# Nanobody mutations against a DUF2283 domain-containing protein

The target is a DUF2283 domain-containing protein from Aerosakkonema.

Target sequence: MNIHYDPEVDALYIELLPLAPGTAENRELTEDIIADYSADGKLAGLEILDASQVLGEQLQEIIVEDASVGVIHRLALL

Starting nanobody (both chains are numbered sequentially): EVQLVESGGGLVQAGGFLRLSCELRGSTFSKRAFAWFRQAPGKEREFVAGMYKKTLYAEFVKGRFTISRDNAKSTVYLQMSSLKPEDTAIYFCARTHVLFLGSADSPSNYWGRGTQVTVSS

Folding the sequences together gives this model.
Amino acid sequence: MNIHYDPEVDALYIELLPLAPGTAENRELTEDIIADYSADGKLAGLEILDASQVLGEQLQEIIVEDASVGVIHRLALL
Amino acid sequence: EVQLVESGGGLVQAGGFLRLSCELRGSTFSKRAFAWFRQAPGKEREFVAGMYKKTLYAEFVKGRFTISRDNAKSTVYLQMSSLKPEDTAIYFCARTHVLFLGSADSPSNYWGRGTQVTVSS
Repeated sequence: MNIHYDPEVDALYIELLPLAPGTAENRELTEDIIADYSADGKLAGLEILDASQVLGEQLQEIIVEDASVGVIHRLALL
Repeated sequence: EVQLVESGGGLVQAGGFLRLSCELRGSTFSKRAFAWFRQAPGKEREFVAGMYKKTLYAEFVKGRFTISRDNAKSTVYLQMSSLKPEDTAIYFCARTHVLFLGSADSPSNYWGRGTQVTVSS
């Protein structure tokens, strides 16, 4: 799972599944959130526009909790 | 249904100018990234200009083209000046992901049908 954030344009993209160029079916969930679906109907990506406004303080870091060992990983985005 | 409709192409003398238009129908226009690409016969589609919060231009443009938008008309423009024979191509409008603005390889570009620009020497 790849997460791309560009602070210059304030856009976040979450790649859940790889897609070949030009194969996504877009669905506008909100005016700021666009979902990409694969041809077989699987959610493959999310684009979040104006990410600092949409996510607020949640954009500062990604928290990954590994409950199997009780470990929390924090990845700074800003 | 999402549609991009290009217009404004045609035949023009070298040194001339054209204004291309691209109207988005059936989707939200605000906050979307748009780009112009072109494809000459026998060549691959190449980036010309794009915009979101900022504008981006291919190096060959060298200030001759200007991308702009009119949110009230849901329309993106490409103002072309100082046209050269090598600018002859089909010009395509695309709605694209912001992070892929300069790339024809974006997974989710919506493409228009294109408008022909022919620059005679």

All structures here are models, so every effect on binding is a prediction rather than a measurement.

## Step 1: S27K, K31R, D105Y

The starting nanobody, the first running best, has no reliable placement on the target, so no contacts can be assigned. What follows from S27K and K31R in CDR1, with D105Y in CDR3?

Result: Computed binding is about level. The nanobody remains unplaced, and the mutations are dropped.

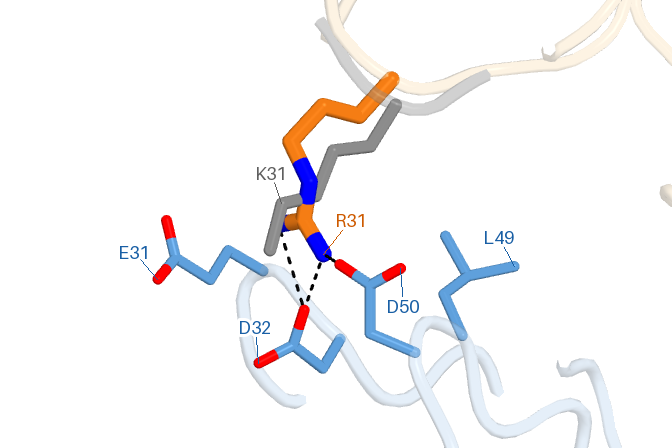
K31R near target E31, D32, L49 and D50, with the old side chain gray, the new one orange and target residues blue. These views use one predicted model apiece and draw its polar contacts as dashes; the description keeps to bonds found in a majority of the models.

## Step 2: K53R, S108L, Y110H

Again without contacts to go on, what do K53R in CDR2 and S108L and Y110H in CDR3 do?

Result: The set is predicted to be harmless, but no trustworthy complex emerges. The start remains the running best.

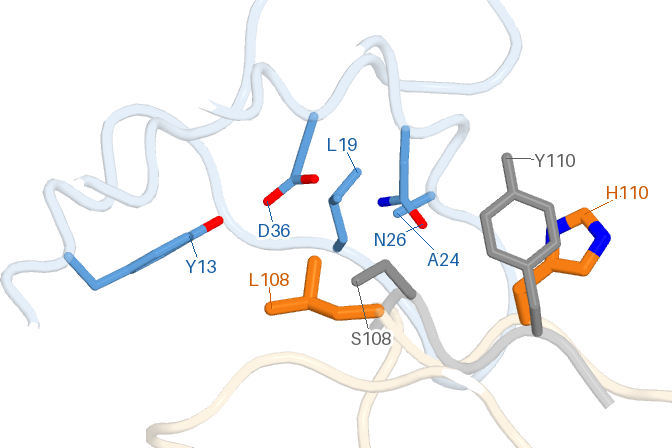
S108L and Y110H near target Y13, L19, A24, N26 and D36.

## Step 3: T96V, G102R, P107A

How does the unplaced nanobody respond to T96V, G102R and P107A, all in CDR3?

Result: Computed binding hardly moves, and nothing is kept. With placement still uncertain, this says little about these positions.

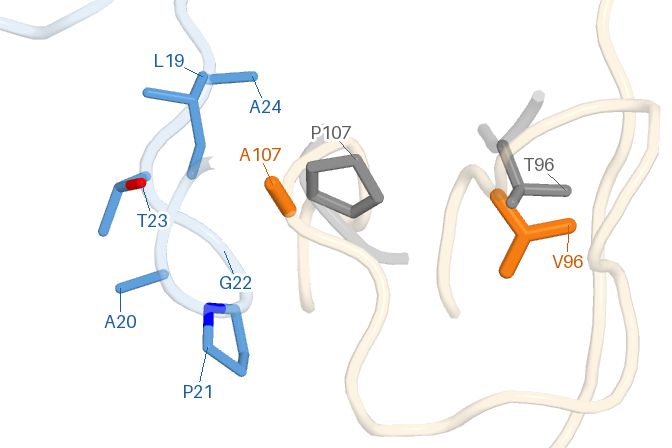
P107A and T96V with target L19 through A24.

## Step 4: S30R, H97R, Y110K

S30 in CDR1 and H97 and Y110 in CDR3 have no assignable partners. What if S30R, H97R and Y110K make all three basic?

Result: Computed binding goes up, giving a new running best with a defined interface. R30 forms a salt bridge with target E31, while R97 lies against target Y13 and E47 and pairs with the latter's charge. K110 finds no lasting partner. Matching the target's acidic surface probably helps, though no single mutation can be credited.

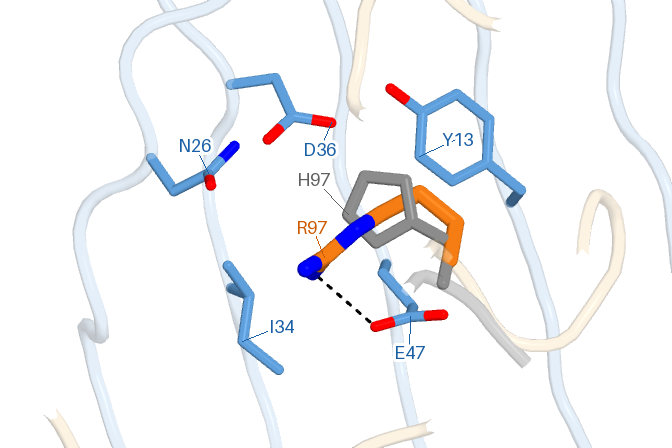
H97R among target Y13, N26, I34, D36 and E47.

## Step 5: F100A

F100 in CDR3 rests against target Y13. What happens when F100A removes its ring?

Result: The mutation is predicted to be helpful and joins the running best. A100 has no persistent contact, but R97 now hydrogen-bonds to target Y13 and gives up target E47. Binder K54 settles against target E8, and binder R32 loses a hydrogen bond to the target E31 backbone. The ring may have kept R97 from a better arrangement.

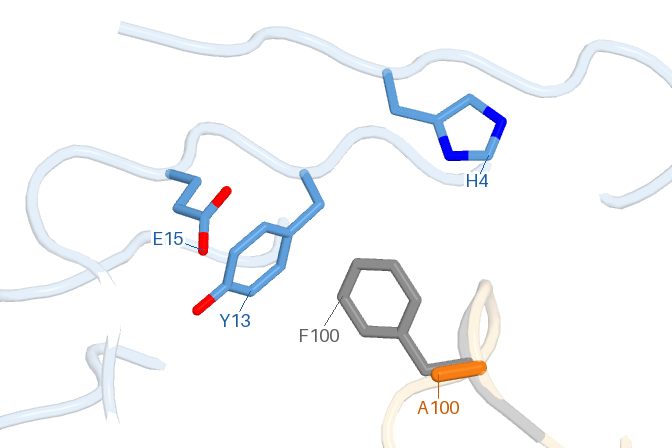
F100A near target H4, Y13 and E15.

## Step 6: A100F, S103D, P107A

In CDR3, A100 and S103 have no regular partners. P107 touches target L19 and A20, and its backbone hydrogen-bonds with that of target T23 and A24. How do A100F, S103D and P107A fare?

Result: Computed binding goes down, so none is kept. F100 returns to target Y13, and R97 trades its hydrogen bond there for target E47, reversing step 5. Binder K31 loses its salt bridge to target E31. D103 stays free; A107 loses target A20 but extends the backbone bonding to G22. The restored ring is a plausible cause, though not isolated.

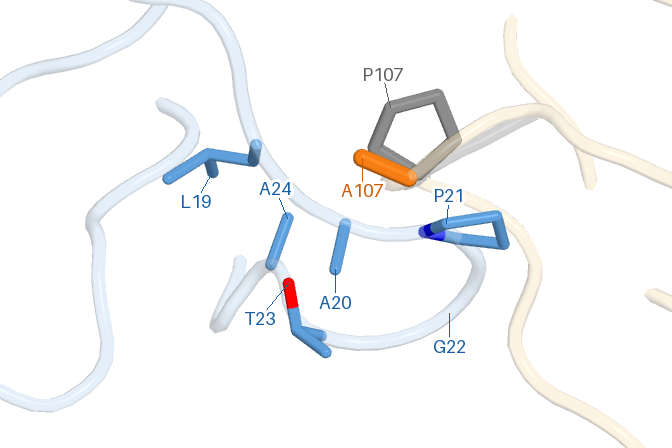
P107A beside target L19 through A24.

## Step 7: K31E

Binder K31 in CDR1 makes salt bridges with target E31, D32 and D50. What does reversing its charge with K31E do?

Result: This is predicted to be very harmful and is discarded. The glutamate only grazes target L49, and binder K53 loses its hydrogen bond to the target V9 backbone. A new salt bridge from binder R95 to target E28 does not compensate. Repulsion from the acidic cluster is the likely reason.

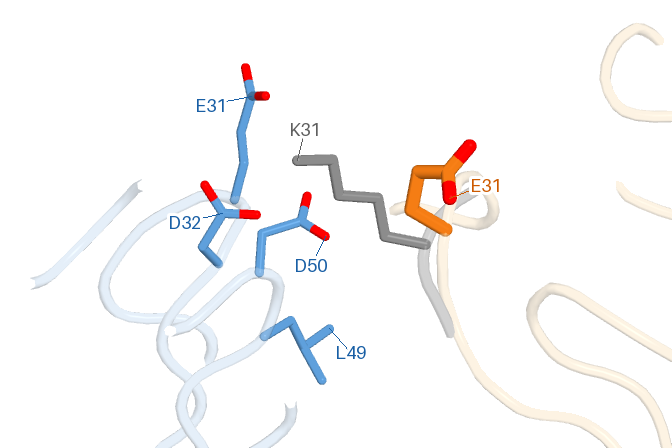
Binder K31E near target E31, D32, L49 and D50.

## Step 8: R30I, K53R, S108R

Binder R30 pairs with target E31. K53 pairs with target D50, touches V9 and hydrogen-bonds to its backbone, while binder S108 hydrogen-bonds to target D36. What comes of R30I, K53R and S108R?

Result: Computed binding goes down sharply, placement becomes unreliable, and the running best stands. Isoleucine cannot make a salt bridge, and the arginines may be too large, but their effects cannot be separated.

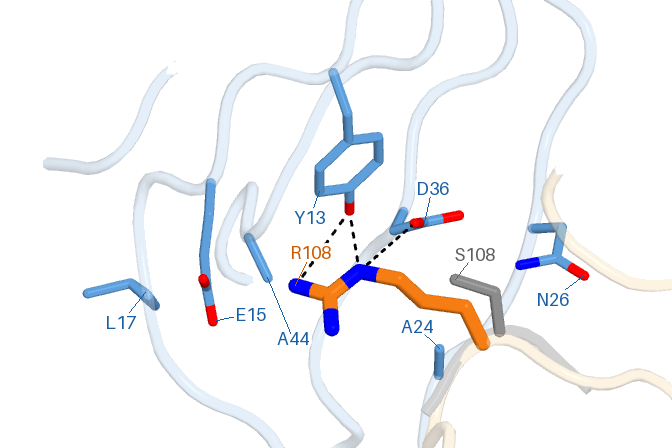
S108R near target Y13, E15, N26 and D36.

## Step 9: R97E

R97 in CDR3 lies against target Y13, hydrogen-bonds to it and makes a salt bridge with target D36. How does R97E affect binding?

Result: It is predicted to be severely harmful and is rejected. No dependable complex remains, probably because glutamate lacks arginine's reach and brings negative charge near target D36 and E47.

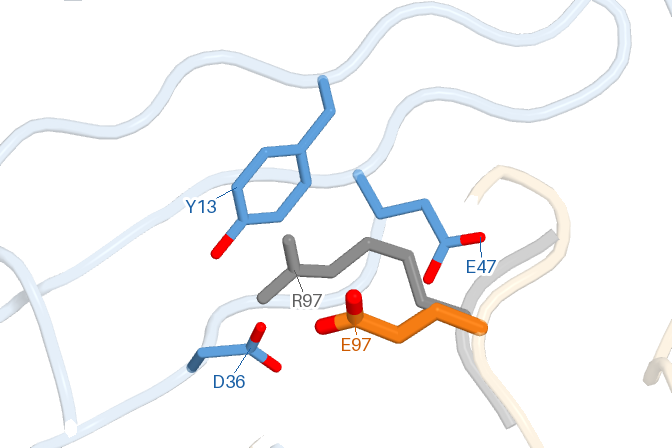
R97E with target Y13, D36 and E47.

## Step 10: V98T, D105I, S106F

In CDR3, V98 touches target V9, A11 and L49, and its backbone hydrogen-bonds to target E47. D105 brushes target P21, and S106 shares a backbone hydrogen bond with target G22. What do V98T, D105I and S106F change?

Result: Computed binding goes down steeply, and the set is dropped. T98 and I105 keep the old contacts, while F106 leans on target P21 and loses the G22 bond. Binder N109 reaches target T23 and A24, but R95, L99 and P107 lose target N26, L12 and L19, respectively. A shifted CDR3 may be responsible, as may threonine's polarity on a nonpolar patch.

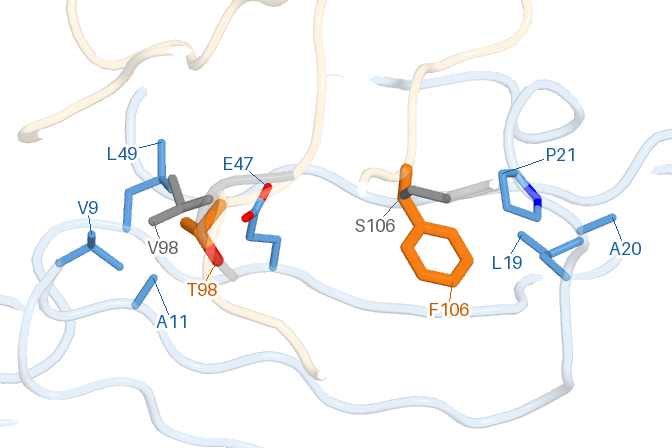
V98T and S106F with target V9, A11, P21, E47 and L49.

## Step 11: L99R

L99 in CDR3 nestles against strand residues H4, D6, A11 and L12 of the target. With an aspartate nearby, how does L99R fare?

Result: The mutation is predicted to be strongly harmful, leaves the nanobody unplaced and is not kept. The site seems to need a close nonpolar fit more than a partner for target D6.

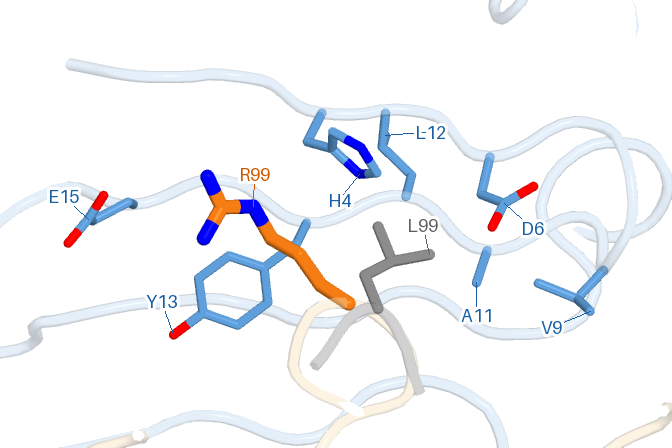
L99R near target H4, D6, A11 and L12.

## Step 12: R95L, R97L, P107T

In CDR3, R95 hydrogen-bonds to target N26, R97 engages target Y13 and D36, and P107 holds the target loop from L19 to A24. What is the effect of R95L, R97L and P107T?

Result: Computed binding goes far down, and the running best is unchanged. The model cannot settle on a placement. Leucines cannot replace the arginines' polar bonds, which may explain it, although P107T could contribute.

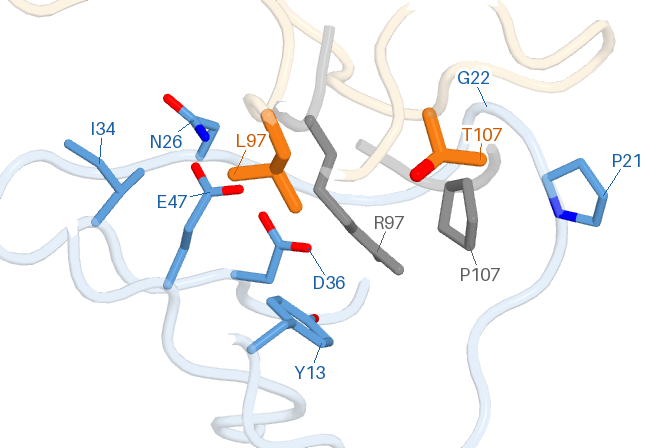
P107T and R97L with target Y13, P21, G22, D36 and E47.

## Step 13: S27K, R97M, S106Y

S27 in CDR1 skims target E28. Binder R97 bonds to target Y13 and D36, and S106 to the target G22 backbone. Where do S27K, R97M and S106Y lead?

Result: Together they are predicted to be very harmful and are set aside, with no credible complex left. Methionine offers length without arginine's charge, a likely cost, but the other mutations cloud the cause.

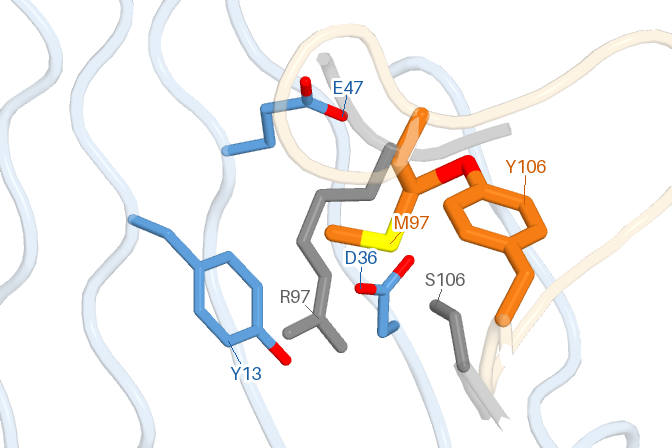
R97M and S106Y with target Y13, D36 and E47.

## Step 14: R30Y, K31Y, S108V

Binder R30 and K31 both pair with target E31, and K31 also with target D32 and D50. Binder S108 hydrogen-bonds to target D36. What about R30Y, K31Y and S108V?

Result: Computed binding goes down heavily, placement is uncertain, and all three are discarded. The loss of CDR1's positive charges and of the serine hydroxyl may both matter.

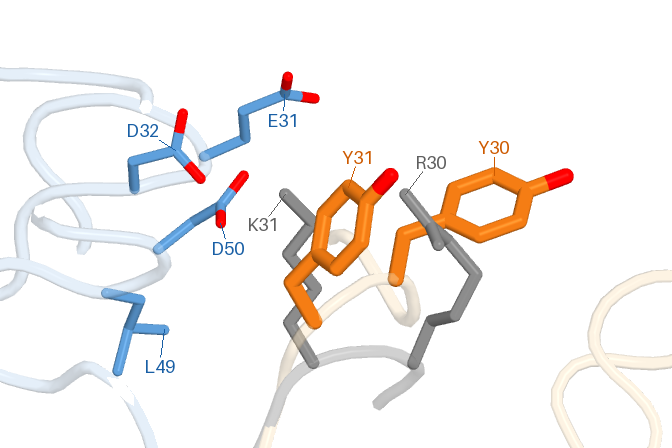
K31Y and R30Y near target E31, D32, L49 and D50.

## Step 15: Y52R, K54P, R97G

In CDR2, Y52 rests on target V9, and K54 lies against target E8 in a salt bridge. Binder R97 links target Y13 and D36. How do Y52R, K54P and R97G perform?

Result: The combination is predicted to be severely harmful, so the running best stays. The nanobody loses its defined position. Each mutation removes a contacting side chain, and any could be responsible.

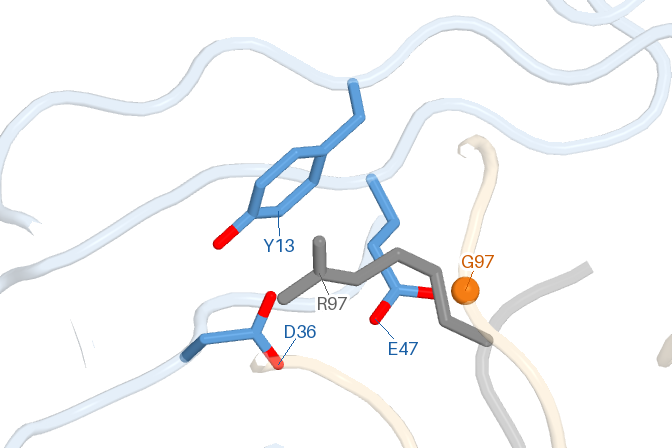
R97G with target Y13, D36 and E47.

## Step 16: P107K

Binder P107 sits against target L19 and A20, its backbone paired with target T23 and A24. What does P107K do alone?

Result: Computed binding goes down sharply, no reliable placement survives, and proline stays. Alanine preserves the backbone bonds in step 6, so lysine's charge beside nonpolar residues may add to any cost of losing proline's rigidity.

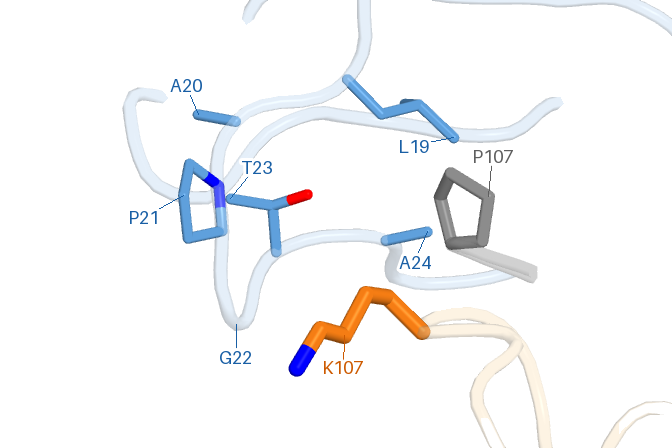
P107K beside target L19 through A24.

## Step 17: R95T, L99W, P107F

Binder R95 bonds to target N26, L99 touches target H4, D6, A11 and L12, and P107 meets target L19, A20, T23 and A24. What follows from R95T, L99W and P107F?

Result: The set is predicted to be harmful and is not adopted. T95 loses its partner. W99 keeps target H4 but swaps the rest for Y13 and E15. F107 retains the backbone bonds and touches target Y13, L19, A24 and D36. Binder R97 loses its hydrogen bond to target Y13, and K31 its bridge to target E31. The rings may crowd Y13, though no mutation is isolated.

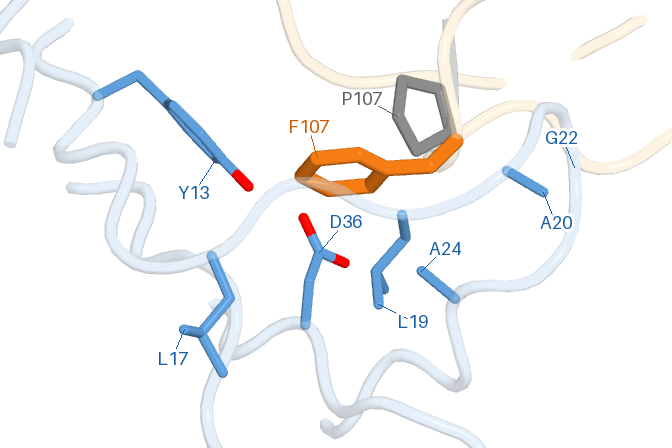
P107F among target Y13, L19, A20, A24 and D36.

## Step 18: L56H, T96V, S103D

L56 in CDR2 and T96 and S103 in CDR3 make no sustained contact with the target. What do L56H, T96V and S103D do?

Result: Computed binding goes up, and all three enter the running best. None gains a lasting partner. Binder D105 moves closer against target P21, while R97 loses its salt bridge to target D36 and K54 keeps only its charge pairing with target E8. The contacts do not explain the gain.

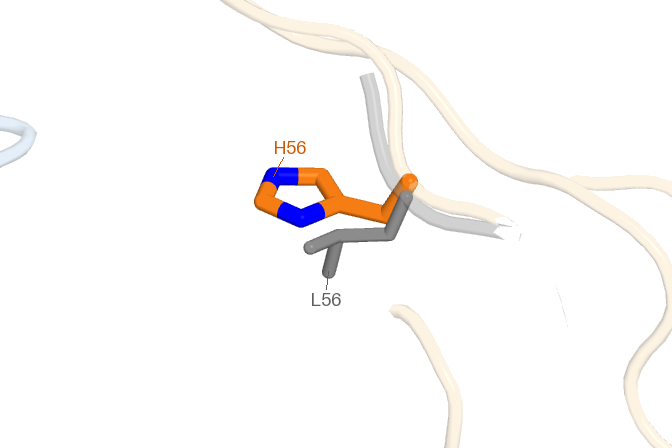
L56H, with no target residue close enough to draw.

## Step 19: R32L, Y52W, P107L

R32 in CDR1 hydrogen-bonds to target N26 and touches I34. Binder Y52 rests on target V9, and P107 still holds the target loop from L19 to A24. How do R32L, Y52W and P107L fare?

Result: They are predicted to be very harmful and are dropped. Placement becomes unreliable, perhaps through the lost hydrogen bond, added bulk or a looser CDR3.

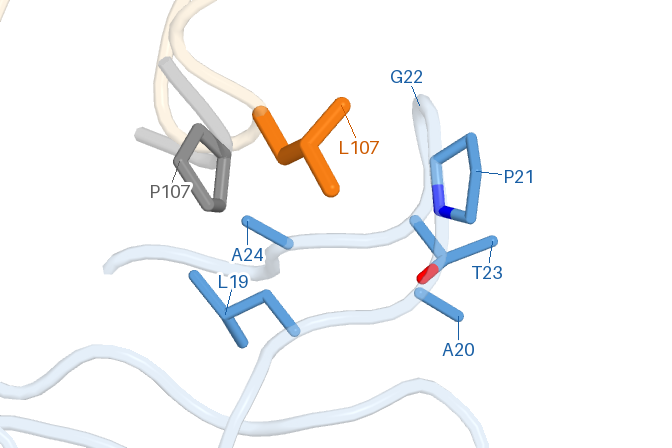
P107L beside target L19 through A24.

## The best design and what the target favors

The best design comes from step 18 and carries S30R, L56H, T96V, H97R, F100A, S103D and Y110K. Its computed binding is far above the start's, with moderate confidence in the modeled interface.

Final sequence: EVQLVESGGGLVQAGGFLRLSCELRGSTFRKRAFAWFRQAPGKEREFVAGMYKKTHYAEFVKGRFTISRDNAKSTVYLQMSSLKPEDTAIYFCARVRVLALGDADSPSNKWGRGTQVTVSS

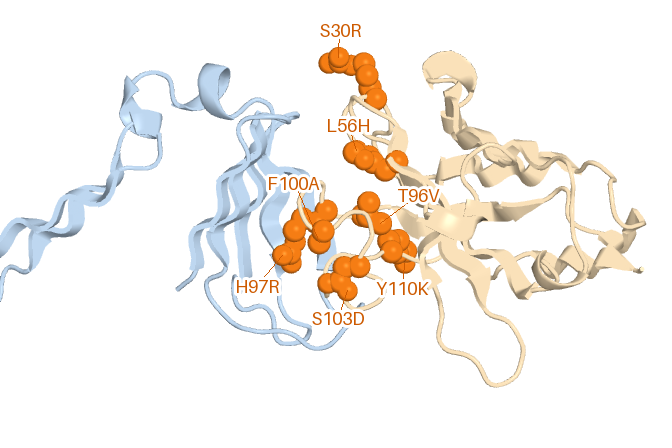
The whole final complex, with the target pale blue, the binder pale orange and side chains that differ from the start as orange spheres.

The predictions favor positive side chains facing the target's acids: binder R30 at target E31, K31 at D32 and D50, K53 at D50, and K54 at E8. They also favor arginine at binder 97 against target Y13, with R32 and R95 hydrogen-bonding to target N26.

Nonpolar contact comes from binder Y52 and V98 around target V9, and from L99 at target A11 and L12. Binder S106 and P107 pair with the backbone of target G22 to A24, while S108 supplies a hydroxyl for target D36.

Single mutations give the clearest guidance: avoid negative charge at binder 31 and 97, long basic side chains at 99 and 107, and phenylalanine at 100, where alanine is predicted to bind better. Preferences elsewhere rest on modeled contacts and combined mutations, and are less certain.